Nanobody replacements at a helix and strand surface of DinB

The nanobody covers a surface of the damage-inducible protein DinB, from Acidobacteriota, where several helices meet neighbouring strands. Both contribute aromatic and aliphatic side chains, and the helices also present several histidines. The structures and the effects on binding described here are all computer predictions, and none has been measured.

Target sequence: MRIADTLLPEWDHELAVTRRVVERIPDEKLDWKPHEKSWTLRQLATHLVGIPGWMPMIIEKDRADLAAGDANAISSPAESRAELVRRFGEYAAAARTALAGADNATLLAPWSLRNGATTFFTMPRAGVLRGFIFSHMIHHRAQLAVYLRLLDVPVPSIYGPSADESGS

Starting nanobody: QVQLQESGGGLVQAGGSLRLSCKASGIIDGLQFMTWYRQAPGKERELVALININMGTKTVDSVKGRFTISRDNVQNTVYLEMNNLKPEDTAVYYCNALFFLATGQYWGQGTQVTVSS

Co-folded model of the target and the binder:
Amino acid sequence: MRIADTLLPEWDHELAVTRRVVERIPDEKLDWKPHEKSWTLRQLATHLVGIPGWMPMIIEKDRADLAAGDANAISSPAESRAELVRRFGEYAAAARTALAGADNATLLAPWSLRNGATTFFTMPRAGVLRGFIFSHMIHHRAQLAVYLRLLDVPVPSIYGPSADESGS
Amino acid sequence: QVQLQESGGGLVQAGGSLRLSCKASGIIDGLQFMTWYRQAPGKERELVALININMGTKTVDSVKGRFTISRDNVQNTVYLEMNNLKPEDTAVYYCNALFFLATGQYWGQGTQVTVSS
């Protein structure tokens, strides 16, 4: 059985849920933050939406090099909810294509994060996908749901009902 | 935004010791790597030591056994303990913070270390 075949149903589910949360972002509050030590809504949402954008680079290359500008476009601050939703759709689709094409040899092979001559880590791609993509997206989506609550925006159901939405 | 403040540089005789500090403040959630670089006059910045909060430390061969990187999680401060200093260690030392998958890298303004022969 391919590792990718076990991940694709999870990917589809988690991205669909994440999209519903991103679609609730209020444009007029993008510069709001809950605390001086917290990201603004713009910063958090830009980061969350960008996470799937890393997937093709993780799967299709053996490294990312920050000194070479890998990921600069992914990190650019978004101007609106419409832009966030558009980016998320594009990144999610490209990520799904890369994941669907990945064999076990690829996913078990090492991948590195670098900045020029500095290697920050090397680990199997499957570990990078689990920790820095799947779990990381879920973590920041949870933060976004709290931001929405604090802004009096209805929060969608996630793994069960919310105060604003019955679950399935 | 993250602010990084280096301190502890200065003039020291060869064979001496210094302790550099880098305090991180501001939005530090998700910080994964803190790194010391150095830049001698006319040279490019080079890695000295790196600490991954979850995966340990790394130092370059030229300073191995002499320099040690460590972290104080309570004060959000990373240290570079420099022992048996040599004139070749003379440089501006920079702290760098990296948030993987986030807004990239942040740099301090640097602290001068001068080792006299």

Residues are numbered sequentially along each chain, not by an antibody scheme. At the start, the binder's third binding loop, CDR3, sets Phe100 and Leu101 against target Trp54 and Phe132. Residues from CDR1, CDR2 and the framework meet the target strand running from Thr118 to Phe121. Each round modifies the current lead, which is initially the starting design.

Round 1 tests p.Gln32Glu/p.Lys58Arg/p.Phe100Trp. Binder Gln32 in CDR1 grazes target Phe132, and Lys58 in CDR2 grazes target Thr119, while Phe100 nestles among target Trp54, Trp111, Leu113, Phe121 and Phe132. The variant ranks worse and is dropped. It has no reliable modelled placement. Tryptophan may be too large for the pocket, but its effect cannot be separated from the other replacements.

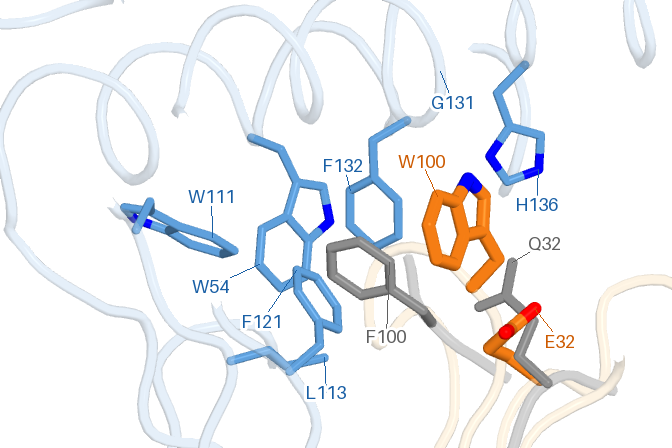
Binder p.Phe100Trp and p.Gln32Glu, with old side chains gray, new ones orange, and target residues including Trp54, Trp111 and Phe132 blue. Here and below, any dashes link polar atoms that lie close in one sampled model; only those that persist from model to model count as bonds in the text.

Round 2 makes p.Ala102Gly in CDR3, where the alanine rests on target His47 and hydrogen bonds through its backbone to target Ser75. The replacement is predicted to be very harmful. The binding geometry becomes uncertain, possibly because glycine removes the methyl contact and makes the loop more flexible.

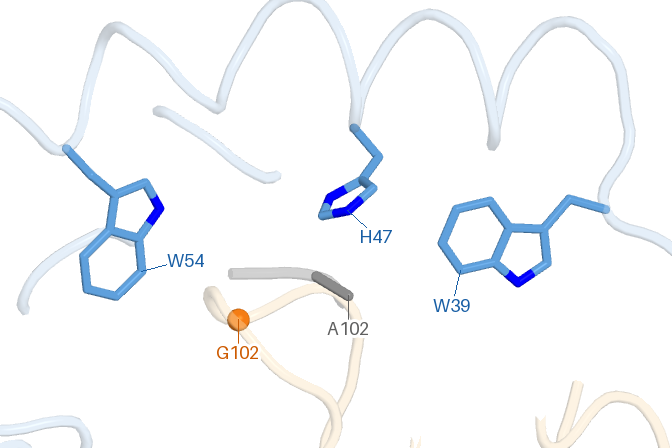
Binder p.Ala102Gly, overlaid on the earlier pose, with target Trp39, His47 and Trp54.

Round 3 introduces p.Thr35Val at a CDR1 position that only brushes target Phe120. It ranks far worse than the current lead and cannot be placed reliably. So marginal a contact does not explain the result, although the lost hydroxyl could matter within the nanobody itself.

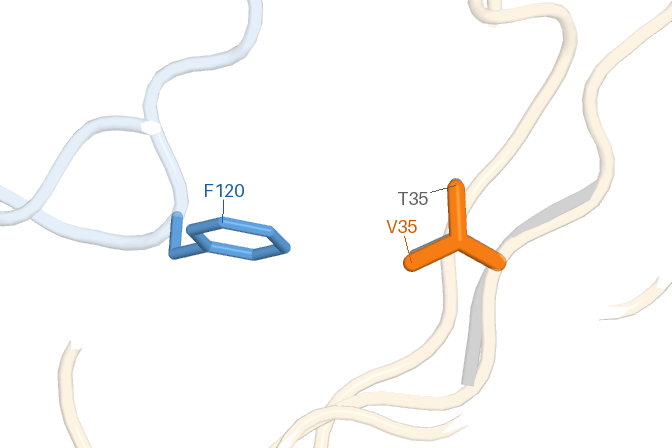
Binder p.Thr35Val, overlaid on the earlier pose, with target Phe120.

Round 4 combines p.Asn52Phe/p.Met55Gly/p.Phe99Lys. Binder Met55 in CDR2 leans on target Phe121, whereas Asn52 in CDR2 and Phe99 in CDR3 have no consistent partner on the target. The set is predicted to destabilize the complex greatly. No dependable arrangement emerges, and either lost methionine packing or altered loop shapes could be responsible.

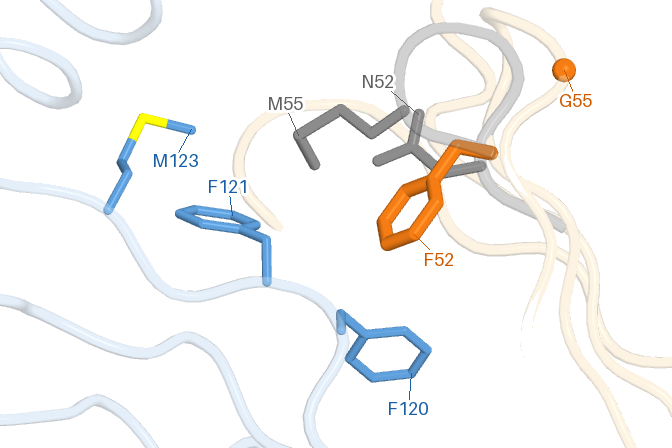
Binder p.Met55Gly and p.Asn52Phe, overlaid on the earlier pose, with target Phe120, Phe121 and Met123.

Round 5 applies p.Phe33Tyr/p.Phe100Leu/p.Leu101Arg. Binder Phe33 in CDR1 lies against target Phe120 and Phe121, and binder Phe100 occupies its aromatic pocket. Binder Leu101 contacts target Trp54, Phe132 and His136, with a backbone hydrogen bond to target His47. This variant ranks far worse, and its position on DinB is unresolved. A charge in a largely nonpolar site is one plausible cause.

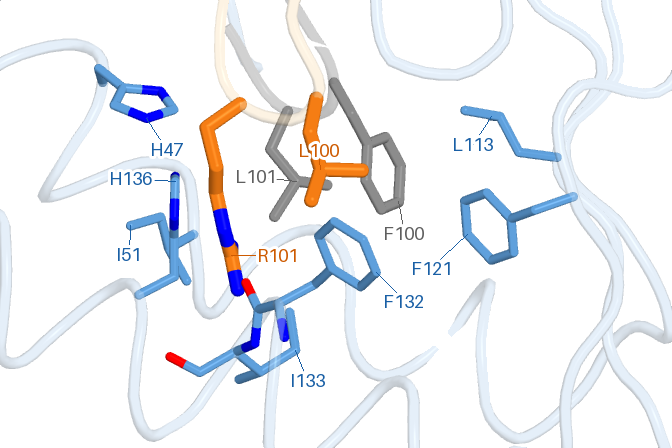
Binder p.Phe100Leu and p.Leu101Arg, overlaid on the earlier pose, with target residues including Leu113, Phe121, Phe132 and His136.

Round 6 takes p.Leu101Arg alone, replacing the leucine held by target Trp54, Phe132 and His136. It is predicted to be very harmful and yields no trustworthy pose. Arginine here is therefore sufficient for a large loss, probably because its long, charged side chain is costly to bury. The individual effects of the other round 5 replacements remain unknown.

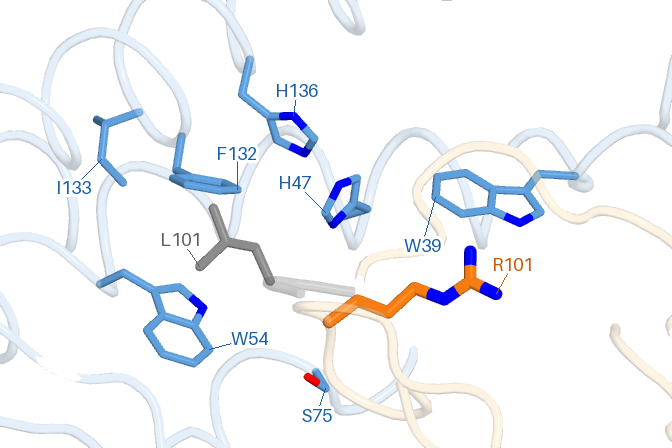
Binder p.Leu101Arg, overlaid on the earlier pose, with target residues including His47, Trp54, Phe132 and His136.

Round 7 tests p.Ile27Val/p.Phe33Trp/p.Leu101Ala. Binder Ile27 in CDR1 touches target Ser38 and Trp39, Phe33 meets the target's strand phenylalanines, and Leu101 sits against the target's helices. The combination ranks far worse, with no well-defined complex. Alanine may leave the leucine site underfilled, though the larger ring at binder position 33 or the shorter side chain at 27 could also contribute.

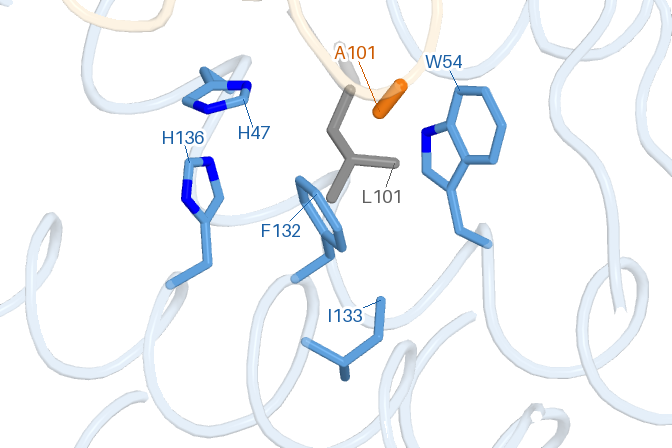
Binder p.Leu101Ala, overlaid on the earlier pose, with target His47, Trp54, Phe132, Ile133 and His136.

Round 8 alters CDR1 with p.Ile27Thr/p.Gln32Arg/p.Phe33Asn. The isoleucine contacts target Ser38 and Trp39, the glutamine skims target Phe132, and the phenylalanine adjoins target Phe120 and Phe121. These replacements are predicted to destabilize the complex severely, so the starting design remains the current lead. The variant's placement is uncertain, perhaps because polar groups replace hydrophobic ones facing aromatic rings.

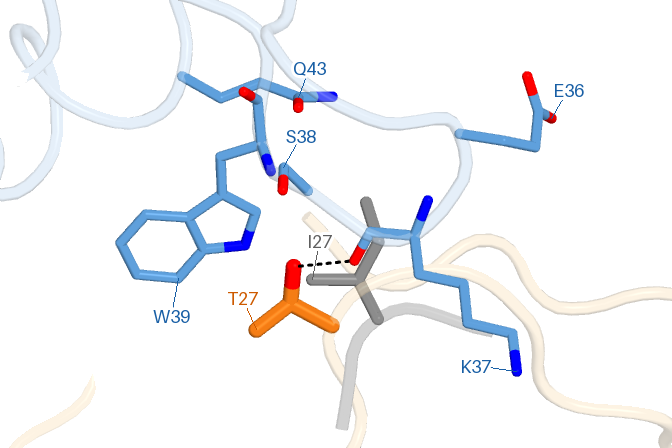
Binder p.Ile27Thr with target Glu36, Lys37, Ser38, Trp39 and Gln43.

Round 9 makes p.Gly30Glu at a CDR1 glycine with no persistent target contact. The variant ranks better and becomes the current lead. Binder Glu30 lies against target Trp39 and His140 and forms hydrogen bonds to target His136 and His140. The likely gain is that a carboxylate, a good hydrogen bond acceptor, now reaches histidines that glycine cannot.

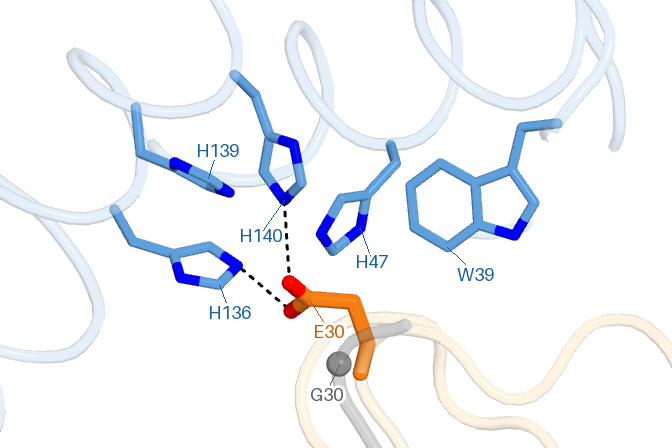
Binder p.Gly30Glu with target Trp39, His47, His136, His139 and His140.

Round 10 introduces p.Gln105Phe in CDR3, where the glutamine hydrogen bonds to target Asn115. The replacement is predicted to be helpful and is carried forward. The new ring rests against target Leu66 and Asn115, suggesting that covering nonpolar surface here is worth more than the hydrogen bond. Nearby contacts adjust: binder Leu101 gains target Ile51, and binder Phe100 exchanges target Trp54 for His136.

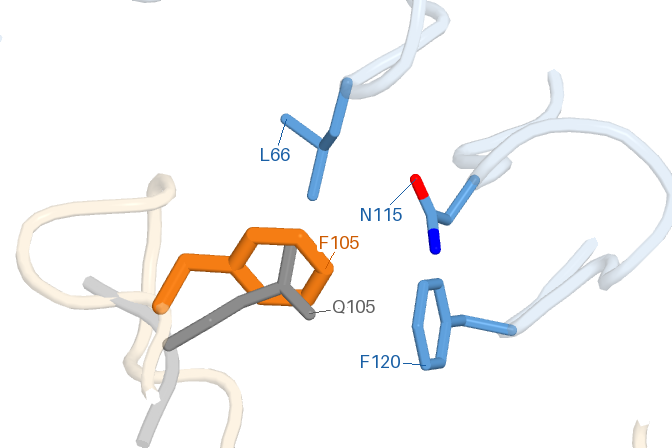
Binder p.Gln105Phe with target Leu66, Asn115 and Phe120.

Round 11 tests p.Gln32Glu alone, at a glutamine in light contact with target Phe121 and Phe132. It ranks worse and is not kept. Binder Glu32 finds no regular partner, so in this pose it may bring charge near aromatic surface without a compensating hydrogen bond.

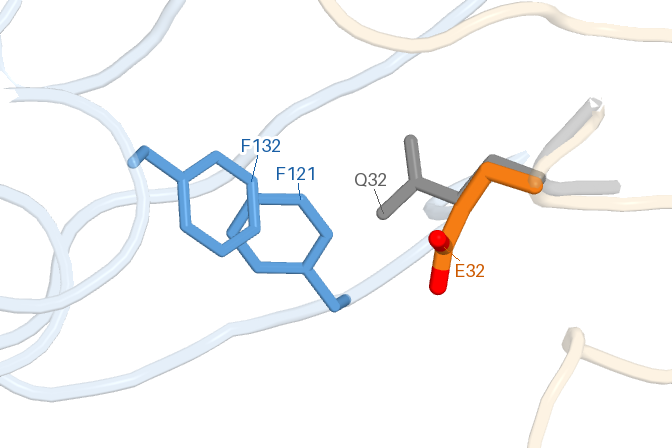
Binder p.Gln32Glu with target Phe121 and Phe132.

Round 12 makes p.Thr103Phe in CDR3, where the threonine sits against target His47. The replacement is predicted to be harmful, and the current lead stands. The phenylalanine contacts target Gln43 instead, while target His47 also loses its hydrogen bond with binder Glu30 and its packing with binder Leu101. Despite some contacts gained elsewhere, the bulky ring appears to disturb the fit around this histidine.

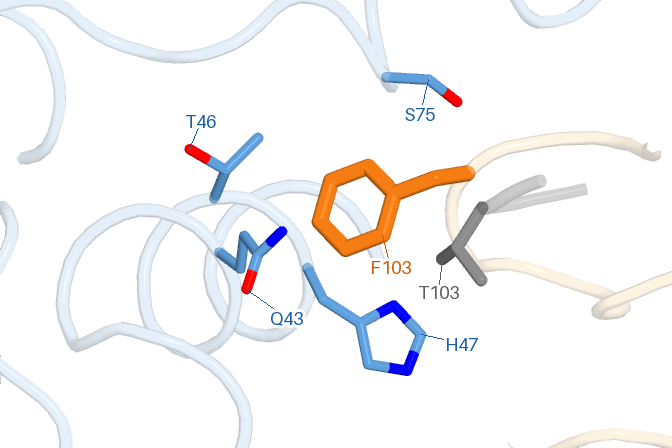
Binder p.Thr103Phe with target Gln43, Thr46, His47 and Ser75.

Round 13 applies p.Glu30Gln. In the current lead, this glutamate touches target Trp39 and hydrogen bonds to target His47, His136 and His140. The variant ranks far worse and lacks a reliable pose, so glutamate stays. Glutamine is similar in size but neutral, with a donor group in place of an acceptor oxygen. A side chain reaching among these histidines therefore seems to need the carboxylate.

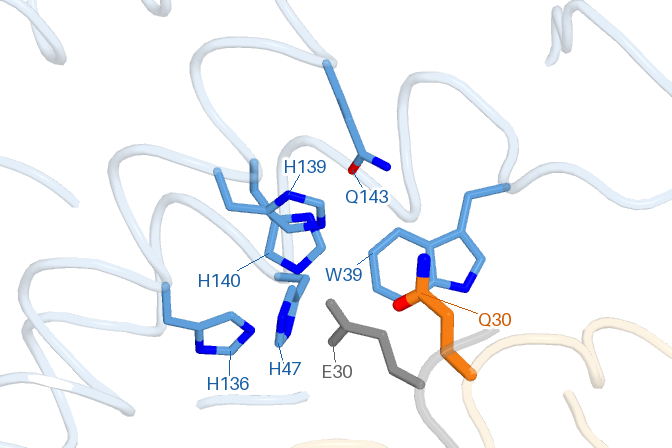
Binder p.Glu30Gln with target Trp39, His47, His136, His139, His140 and Gln143.

Round 14 combines p.Gln32Glu/p.Met55Gly/p.Thr103Gly. Binder Gln32 skims target Phe121 and Phe132, Met55 has no consistent contact at this stage, and Thr103 touches target His47. The set is predicted to be very harmful and is discarded. Binder Glu32 only grazes target Phe132 and His136, Gly103 grazes target Ser75, and Gly55 remains unengaged. Target His47 again loses contacts with binder Glu30 and Leu101, which may contribute along with added loop flexibility.

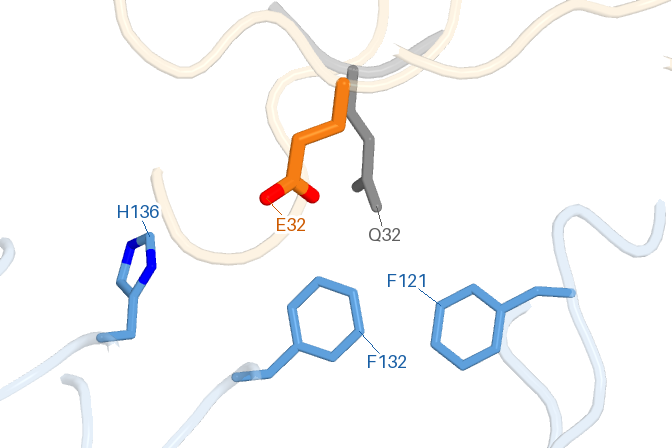
Binder p.Gln32Glu with target Phe121, Phe132 and His136.

Round 15 combines p.Gln32Glu/p.Thr103Gly/p.Gly104Glu. Binder Gln32 and Thr103 start with the same contacts as before, and Gly104 in CDR3 has no regular target partner. The variant ranks better and becomes the current lead.

The pose shifts, and binder Glu32 now lies against target Phe132 and hydrogen bonds to target His136. Binder Glu30 trades its hydrogen bonds to target His47 and His136 for bonds to His139 and Gln143, while binder Ile27 leaves target Trp39. Binder Gly103 brushes target Leu66 and Ala71, and binder Glu104 makes no lasting contact. The shift may let both CDR1 glutamates find polar partners, unlike in rounds 11 and 14. No single replacement can take the credit, and the contacts do not explain what Glu104 contributes.

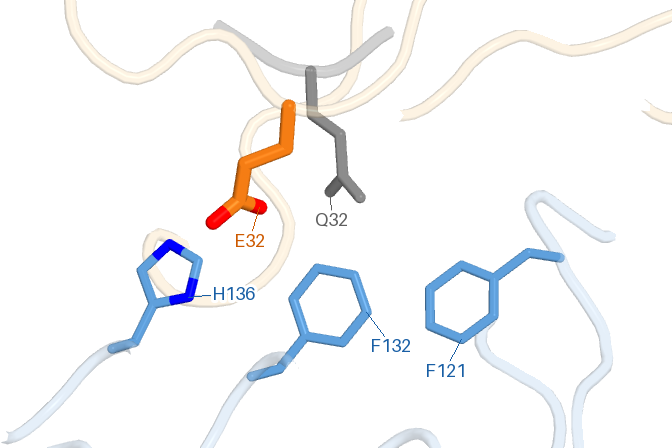
Binder p.Gln32Glu with target Phe121, Phe132 and His136.

Round 16 tests p.Asn54Tyr/p.Gly103Ala. Binder Asn54 in CDR2 contacts target Phe132, and Gly103 lies just within reach of target Leu66 and Ala71. The pair is predicted to stabilize the complex and is retained. Binder Tyr54 covers target Gly131 and Phe132 and hydrogen bonds to the Gly131 backbone, while binder Ala103 settles against target Leu66. The added packing plausibly outweighs the lost hydrogen bond between binder Ala102 and target Ser75, although neither replacement is tested alone.

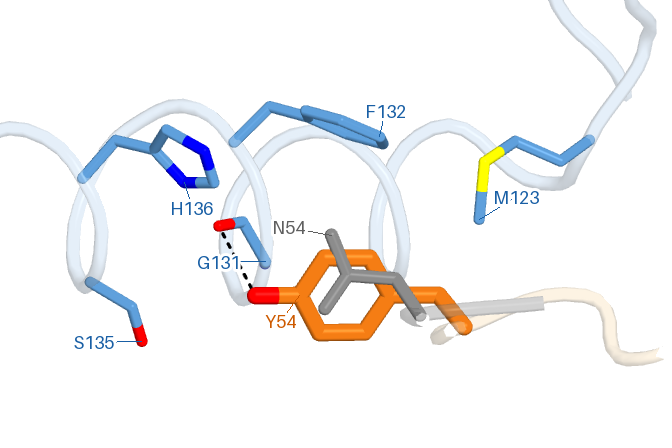
Binder p.Asn54Tyr with target Met123, Gly131, Phe132, Ser135 and His136.

Round 17 applies p.Met55Glu/p.Leu101Glu. Binder Met55 now rests on target Phe121 and Met123. Binder Leu101 contacts target Ile51, Trp54, Phe132 and His136, with a backbone hydrogen bond to Trp54. The variant ranks far worse, leaving the current lead unchanged. No credible placement is obtained, probably because carboxylates are poorly suited to these largely nonpolar sites, though the share due to each is unknown.

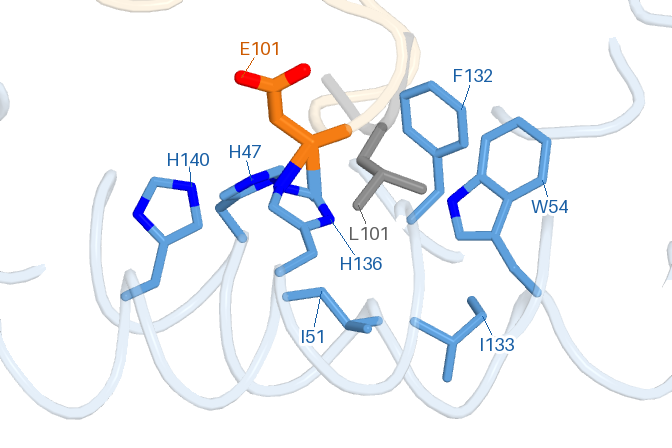
Binder p.Leu101Glu with target residues including Ile51, Trp54, Phe132 and His136.

The best design overall comes from round 16 and carries p.Gly30Glu/p.Gln32Glu/p.Asn54Tyr/p.Thr103Ala/p.Gly104Glu/p.Gln105Phe. It ranks far better than the start, and its interface is predicted with confidence.

Final nanobody: QVQLQESGGGLVQAGGSLRLSCKASGIIDELEFMTWYRQAPGKERELVALINIYMGTKTVDSVKGRFTISRDNVQNTVYLEMNNLKPEDTAVYYCNALFFLAAEFYWGQGTQVTVSS

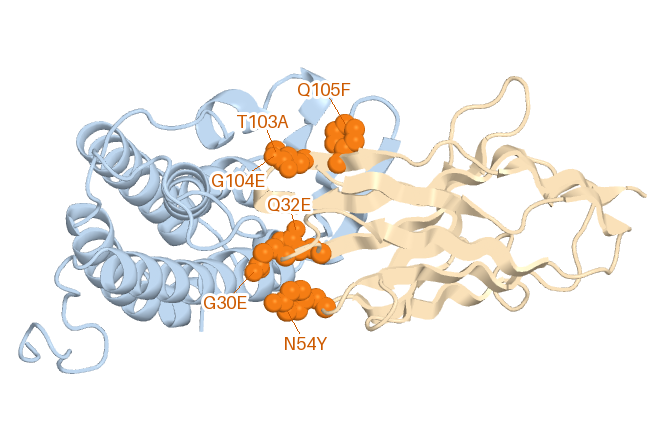
The whole final complex, with the target pale blue, the binder pale orange and side chains that differ from the start as orange spheres.

On this surface of DinB, the predictions favor a hydrophobic centre with an acidic group beside it. Binder Phe100 and Leu101 form the centre, against target Trp54, Phe132 and their neighbours, while binder Phe33, Leu50, Met55 and Leu98 cover the strand surface around target Phe121. Glutamate at binder position 30 engages the target histidines, and phenylalanine at 105 covers target Leu66, each supported by a single replacement. Tyrosine at binder position 54, alanine at 103 and glutamates at 32 and 104 are favored only as parts of combinations, and Glu32 alone is predicted to be harmful.

The predictions argue against arginine at binder position 101, glutamine at 30, glycine at 102, valine at 35 and a bulky ring at 103. Every variant that alters binder Phe33, Met55, Phe100 or Leu101 also ranks worse, although most carry several replacements. They favor keeping those side chains nonpolar and close to their present size, and placing negative charge where it can reach the target's histidines.